# Fitting a nanobody to the helix and strand edge of HypA

A site that mixes exposed hydrocarbon, charged side chains and an open strand edge asks several things of a binder at once. It must cover the nonpolar surface, find partners for the polar groups it takes out of water, and bring its own backbone into hydrogen-bonding range. Hydrogenase maturation factor HypA from Azospirillum presents such a site, where a leucine-rich N-terminal helix lies beside a strand with aspartates at one end.

The target sequence is: MHELSLCERLLDLLQEESRRHAFRRVTRIRLAVGQFACVDPDALRFAFDVVRRDTLADGAAVDIVQPPGLVWCDDCACEREVPSRLACCPTCGGQRLSPRGGDDLTLVELEVV

The starting nanobody is: QVQLQESGGGLVQAGGSLRLSCAASRSISDVIPTNWYRQPPGMQRELVATILSSGRTEYADSVKGRFTISRDRARNTVYLQMNSLKPEDTGVYYCNAWLDQPGPIEFKSYWGQGTQVTVSS

All the structures and binding effects described here come from computational prediction, and none has been measured. Residues are numbered sequentially along each chain, without an antibody numbering scheme. Each variant is compared with the parent sequence, meaning the best design up to that point.

In the starting model, the nanobody's CDR3 pairs with the target strand and lays Trp98, Ile105 and Phe107 against nonpolar surface. CDR1 and CDR2 meet the target's N-terminal region, while framework residues reach the target loops around Cys38 and Arg85.

## The acidic strand and the N-terminus

The first variant combines T50S in CDR2 with E106Q in CDR3, and predicted affinity rises. Ser50, like the threonine before it, only grazes target His2. Glu106 holds a negative charge near target Asp104, whereas neutral Gln106 rests against target Asp104 and Thr106 and hydrogen bonds to both. Relief of repulsion is a plausible explanation, although the edits are not tested apart. Both are carried forward.

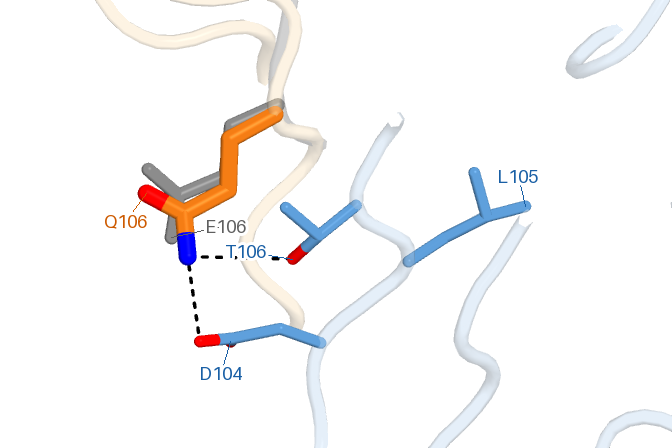
E106Q is shown with the old side chain in gray, the new one in orange, and target Asp104, Leu105 and Thr106 in blue. These views use one predicted model apiece and draw its polar contacts as dashes; the text follows the consensus of the predictions, so the two can differ.

With S50Y in CDR2, predicted affinity falls. Serine sits at the fringe of target His2, and with tyrosine in its place the complex cannot be modelled reliably. The ring may be too large for this space, but there are no dependable contacts to confirm that. Ser50 stays.

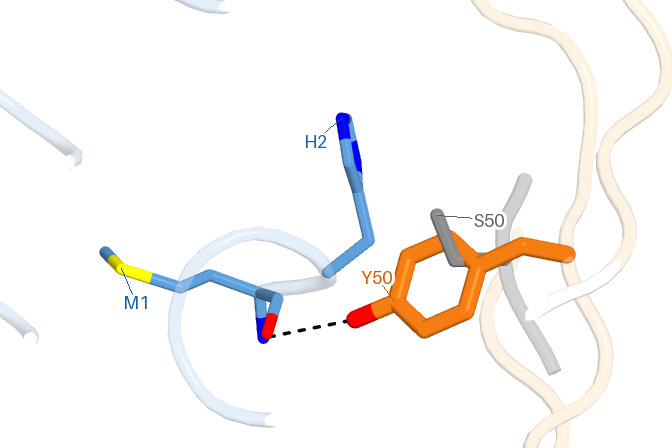
The S50Y edit is shown beside target Met1 and His2.

P33N in CDR1 together with E58F in CDR2 gives a far better predicted binder. Pro33 lies against target His2 and Leu6 but cannot donate a hydrogen bond, while Asn33 bonds to the His2 backbone and to target Ser5. Phe58 keeps the glutamate's contact with target Met1 but loses its hydrogen bond to that residue's backbone. Elsewhere, binder Tyr37 gains a hydrogen bond to target His2, and binder Ser109 gains one to the backbone of target Asp103. Better polar pairing may underlie the gain, and both edits enter the parent sequence.

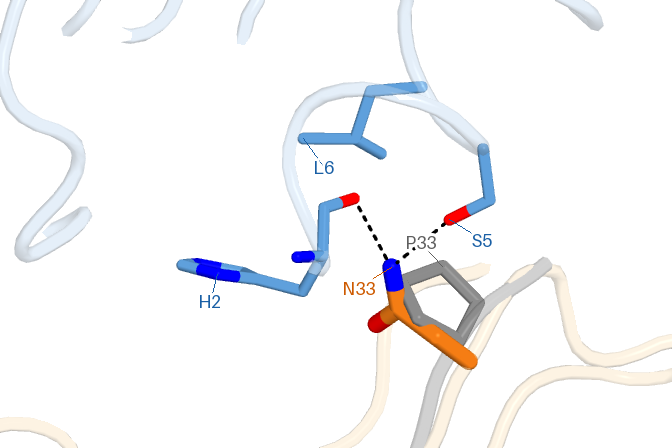
P33N is shown with target His2, Ser5 and Leu6.

The CDR3 edits I105F and Q106H leave predicted affinity about the same. Phe105 preserves the isoleucine's contacts with target Leu13 and Leu107, including the backbone hydrogen bond to the latter, and also reaches target Leu10, Leu14 and Glu17. His106 still bonds to target Asp104 but no longer to Thr106. The changes may offset each other, or each may matter little. Neither is kept.

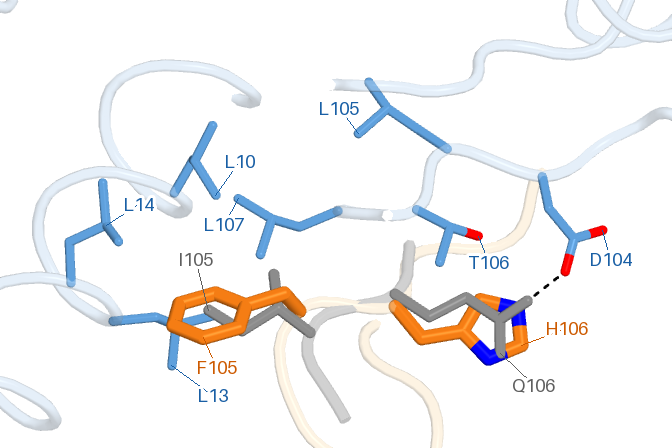
I105F and Q106H appear among target Leu10, Leu13, Leu14 and the strand from Asp104 to Leu107.

F58D in CDR2 is roughly level with the parent sequence by the score. Aspartate touches target Met1 as phenylalanine does, while binder Trp98 loses contact with target Val39. The ring at position 58 thus seems dispensable, which suggests that Asn33 supplies much of the earlier joint gain. Phe58 remains.

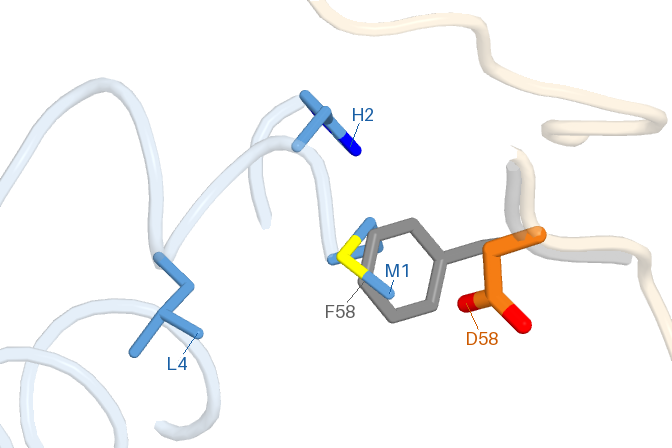
F58D is drawn next to target Met1, His2 and Leu4.

## CDR3 between the helix and the strand

When S109I is made in CDR3, predicted affinity decreases sharply. Ser109 hydrogen bonds to the backbone of target Asp103 through both its main chain and its hydroxyl. The isoleucine variant has no trustworthy modelled complex. One inference is that a bulky, branched side chain cannot fit where the backbones approach so closely, and the edit is dropped.

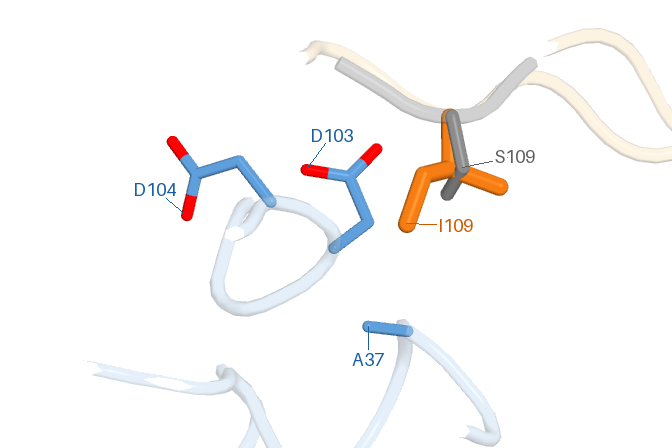
S109I is shown with target Ala37, Asp103 and Asp104.

Pairing D100Q with Q106K in CDR3 yields a poorer predicted binder. The salt bridge from Asp100 to target Arg9 becomes a hydrogen bond from Gln100, which also touches target Leu13. Lys106 forms a salt bridge with target Asp104 in place of the glutamine's hydrogen bonds to Asp104 and Thr106. The new ion pair apparently does not repay what is lost, though either edit could be responsible. Neither is retained.

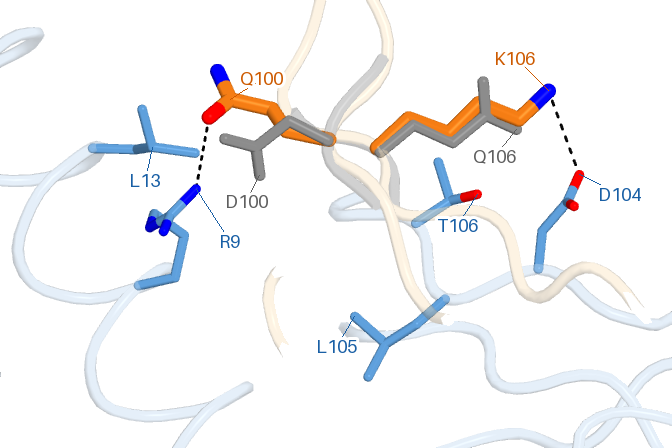
D100Q and Q106K are shown with target Arg9, Leu13, Asp104, Leu105 and Thr106.

The variant with L52V in CDR2 and W98Q in CDR3 is far inferior by the score. Valine maintains the leucine's contact with target Ser5. Trp98 spreads across target Leu6, Ala37, Val39, Asp104 and Leu105, but Gln98 reaches only Leu6, and some of the binder's other contacts with target His2 and Cys38 disappear. The likeliest cause is that a slim polar amide cannot cover this mostly nonpolar patch as an indole does. Both edits are discarded.

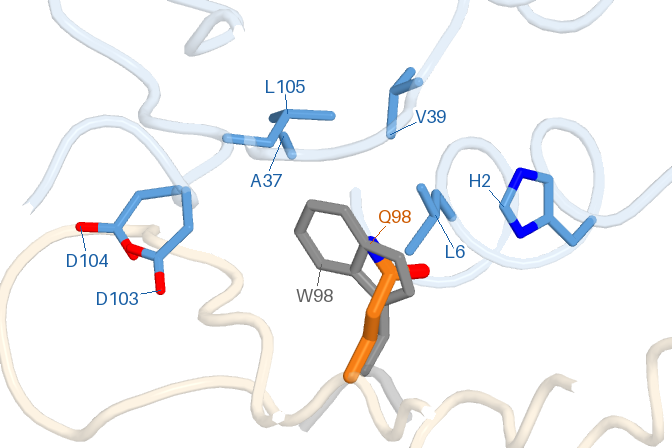
W98Q is shown amid target residues including Leu6, Ala37, Val39, Asp104 and Leu105.

W98F and F107I, both in CDR3, make predicted affinity fall steeply. Phe98 retains only target Leu6 and Val39 from the tryptophan's patch. Ile107 keeps the backbone hydrogen bond to target Leu105 and still touches Arg9 and Leu10, but it loses the phenylalanine's side-chain contacts with target Leu6, Leu13 and Leu105. Both replacements are hydrophobic, so size and shape appear to matter as well. The parent sequence stands.

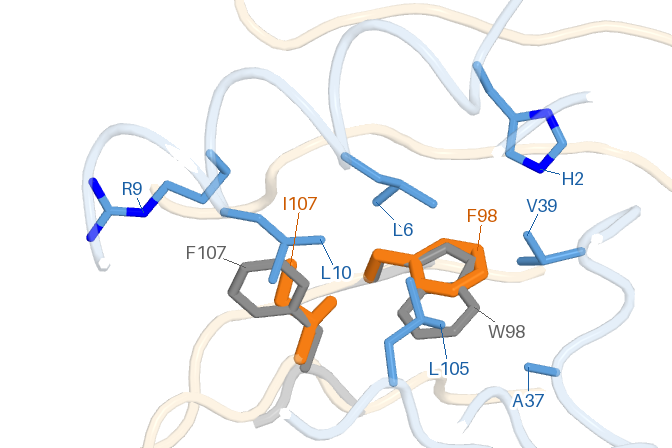
W98F and F107I are drawn with target His2, Leu6, Arg9, Leu10, Ala37, Val39 and Leu105.

Combining S50Y in CDR2 with F107Y in CDR3 produces a much poorer predicted binder. In the parent sequence, Ser50 touches target His2 and Phe107 sits among the target's leucines, but the variant's placement is too uncertain to read. S50Y is already unfavorable alone in an earlier parent sequence. A hydroxyl among leucines could add a desolvation cost, and neither edit is kept.

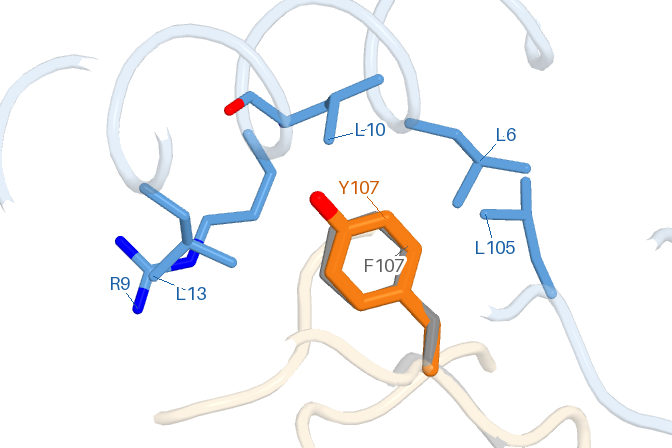
F107Y is shown against target Leu6, Arg9, Leu10, Leu13 and Leu105.

With F58D in CDR2 and Q106K in CDR3, predicted affinity decreases. Asp58 still touches target Met1, and Lys106 again trades hydrogen bonds to target Asp104 and Thr106 for a salt bridge to Asp104. Since F58D alone is about neutral, the lysine is the probable cause. An exposed ion pair must compete with water and may be worth less than well-placed neutral hydrogen bonds. Both edits are set aside.

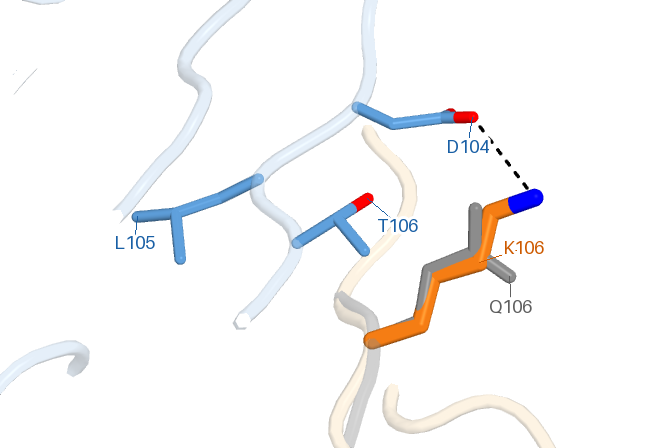
Q106K is shown beside target Asp104, Leu105 and Thr106.

S109A in CDR3 is superior to the parent sequence by the score. Alanine keeps the main-chain hydrogen bond to target Asp103 and gives up the one made by the hydroxyl. Next door, binder Lys108 settles against Asp103 and loses its salt bridge to target Asp104. These contacts do not readily explain the gain, but the contrast with isoleucine suggests that smallness matters here. Ala109 is carried forward.

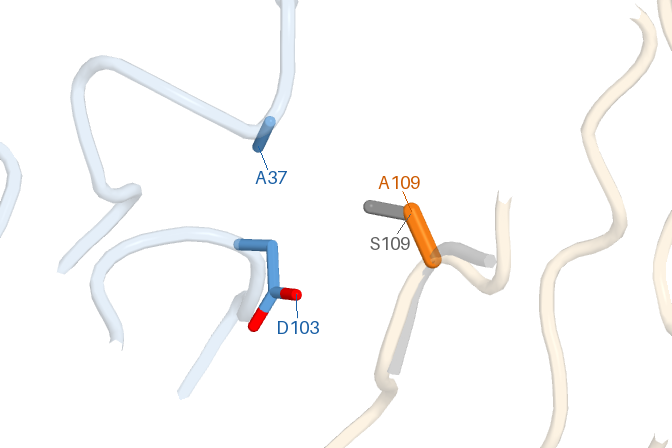
S109A is drawn with target Ala37 and Asp103.

The neighboring CDR3 edits F107W and K108R bring a large decrease in predicted affinity. Phe107 fits between the target's helix and strand, and Lys108 forms a salt bridge with target Asp103. No reliable arrangement emerges for the variant. Each edit preserves chemical class while adding bulk, so crowding is a reasonable guess. Neither is adopted.

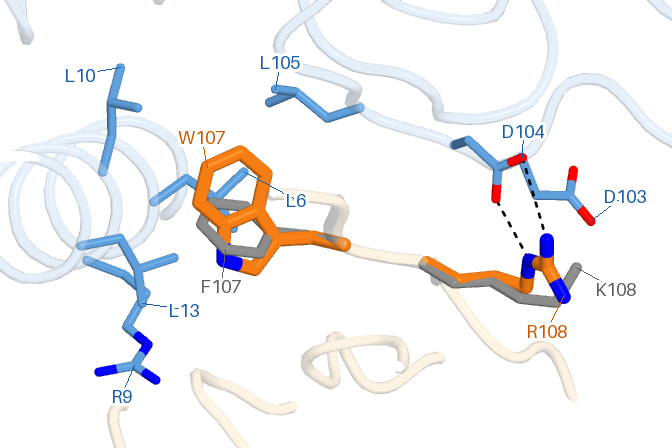
F107W and K108R appear with target Leu6, Arg9, Leu10, Leu13 and Asp103 through Leu105.

I105F with F107T, again in CDR3, is inferior by the score. Phe105 makes the same contacts with target Leu13 and Leu107 as isoleucine. Thr107 holds the backbone hydrogen bond to target Leu105 but loses all of the ring's side-chain contacts, and binder Gln106 loses its bond to target Thr106. Binder Trp111 gains a bond to the backbone of target Phe36, yet this seems not to make up for the uncovered leucines. The parent sequence is unchanged.

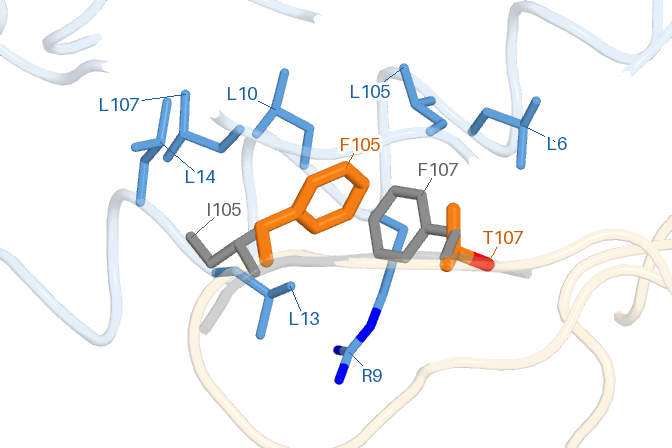
I105F and F107T are shown with target residues including Leu6, Leu10, Leu13, Leu105 and Leu107.

## Around target His2 and Asp103

For the CDR2 pair S50N and F58W, predicted affinity falls a long way. Ser50 makes only glancing contact with target His2, and Asn50 merely brushes Met1 and His2. Trp58 lies against target Met1 as phenylalanine does, while framework Gln44 loses a hydrogen bond to target Ser84. These modest changes do not explain so large a loss. Both edits are dropped.

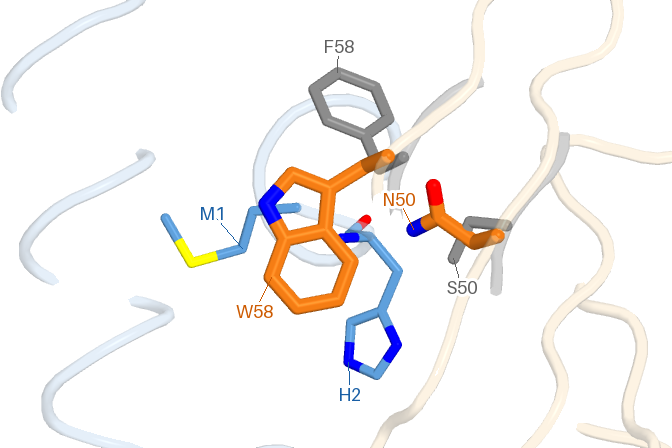
S50N and F58W are shown near target Met1 and His2.

F58K in CDR2 plus W98F in CDR3 makes a far poorer predicted binder. The original rings cover target Met1 and the patch around target Leu6 and Val39, and the model cannot place the variant with any certainty. The result fits the other losses that accompany replacing Trp98, although a lysine near the target's amino terminus might also contribute. Neither edit is kept.

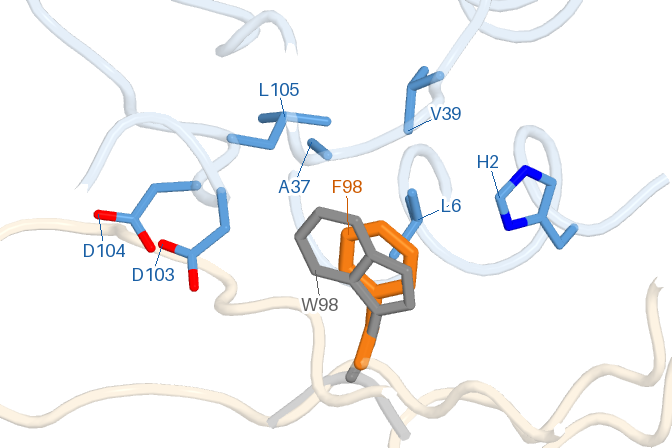
W98F is drawn among target residues including Leu6, Ala37, Val39, Asp104 and Leu105.

With N33Y in CDR1 and K108H in CDR3, predicted affinity increases. Tyr33 gives up the asparagine's hydrogen bonds to target Ser5 and the His2 backbone, but it bonds to His2 anew and lies against His2, Ser5 and Leu6. His108 replaces the salt bridge to target Asp103 with contact to both Asp103 and Asp104 and a hydrogen bond to the latter. Binder Phe58 now reaches target His2, while binder Asn35 and Tyr37 lose their interactions with it and binder Leu52 leaves target Ser5. Rings that combine surface coverage with hydrogen bonding may suit both places, and the edits are carried forward together.

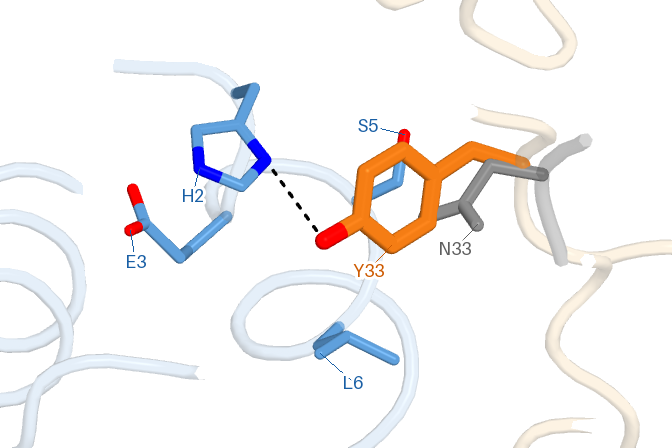
N33Y is shown with target His2, Glu3, Ser5 and Leu6.

The variant carrying Y33Q in CDR1 and A109R in CDR3 is greatly inferior by the score. It removes the ring that covers target His2, Ser5 and Leu6 and puts a long side chain where the binder's backbone pairs with target Asp103. Its own contacts cannot be predicted with confidence. Crowding at position 109 would agree with the isoleucine result, but either edit may contribute, and both are discarded.

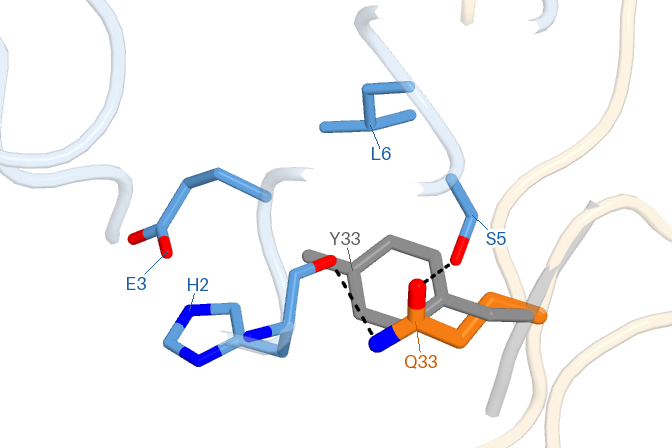
Y33Q is drawn beside target His2, Glu3, Ser5 and Leu6.

S50H in CDR2 causes predicted affinity to fall sharply. Histidine touches target His2 just as serine does, but binder Tyr33 loses its hydrogen bond to His2 and binder Phe58 loses contact with it. A larger residue at position 50 therefore seems to disturb its neighbors' interactions even while keeping its own. Ser50 is retained.

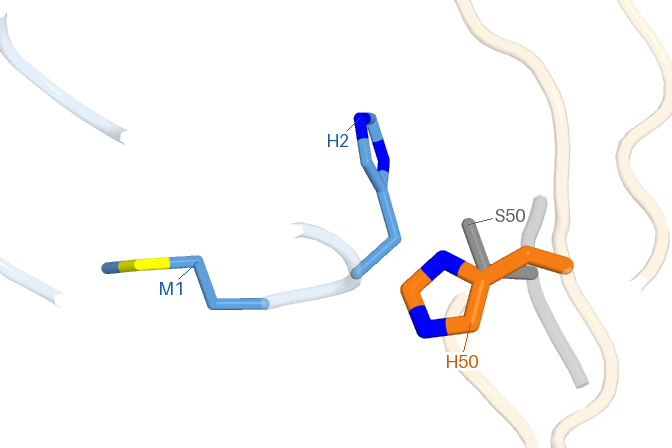
S50H is shown with target Met1 and His2.

## The whole interface

The best design overall is the variant that introduces N33Y and K108H. It differs from the start by P33Y, T50S, E58F, E106Q, K108H and S109A. It is a far better predicted binder than the starting nanobody, and its interface is modelled with confidence.

Its sequence is: QVQLQESGGGLVQAGGSLRLSCAASRSISDVIYTNWYRQPPGMQRELVASILSSGRTFYADSVKGRFTISRDRARNTVYLQMNSLKPEDTGVYYCNAWLDQPGPIQFHAYWGQGTQVTVSS

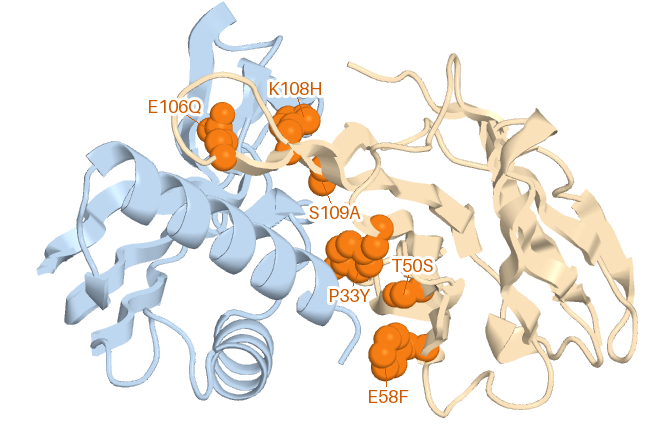
The whole final complex shows the target in pale blue and the binder in pale orange, with side chains that differ from the start as orange spheres.

The predictions favor a CDR3 that pairs its backbone with the target through binder positions 105, 107 and 109 while covering the adjacent nonpolar surface. Binder Trp98 and Phe107 appear to carry that core, since every variant replacing either does worse, though always alongside another edit. Position 105 appears to accept isoleucine or phenylalanine. Framework Tyr37, Arg45 and Trp111 surround target Cys38, but their importance is untested.

Along the charged border, the predictions favor keeping binder Asp100 opposite target Arg9, with hydrogen-bonding Gln106 and His108 beside the target's aspartates. Designs with glutamate or lysine at 106 fare worse, so an available salt bridge is no guarantee of higher predicted affinity. At the target's N-terminus, the favored designs have a hydrogen-bonding residue at binder position 33, with tyrosine in the best of them. Position 58 tolerates phenylalanine or aspartate where the two are compared directly.

Binder positions 50 and 109 are predicted to do best when small, as serine and alanine respectively. The main things to avoid are added bulk at those positions, charge at 106, and changes to the size or polarity of the aromatic side chains at 98 and 107.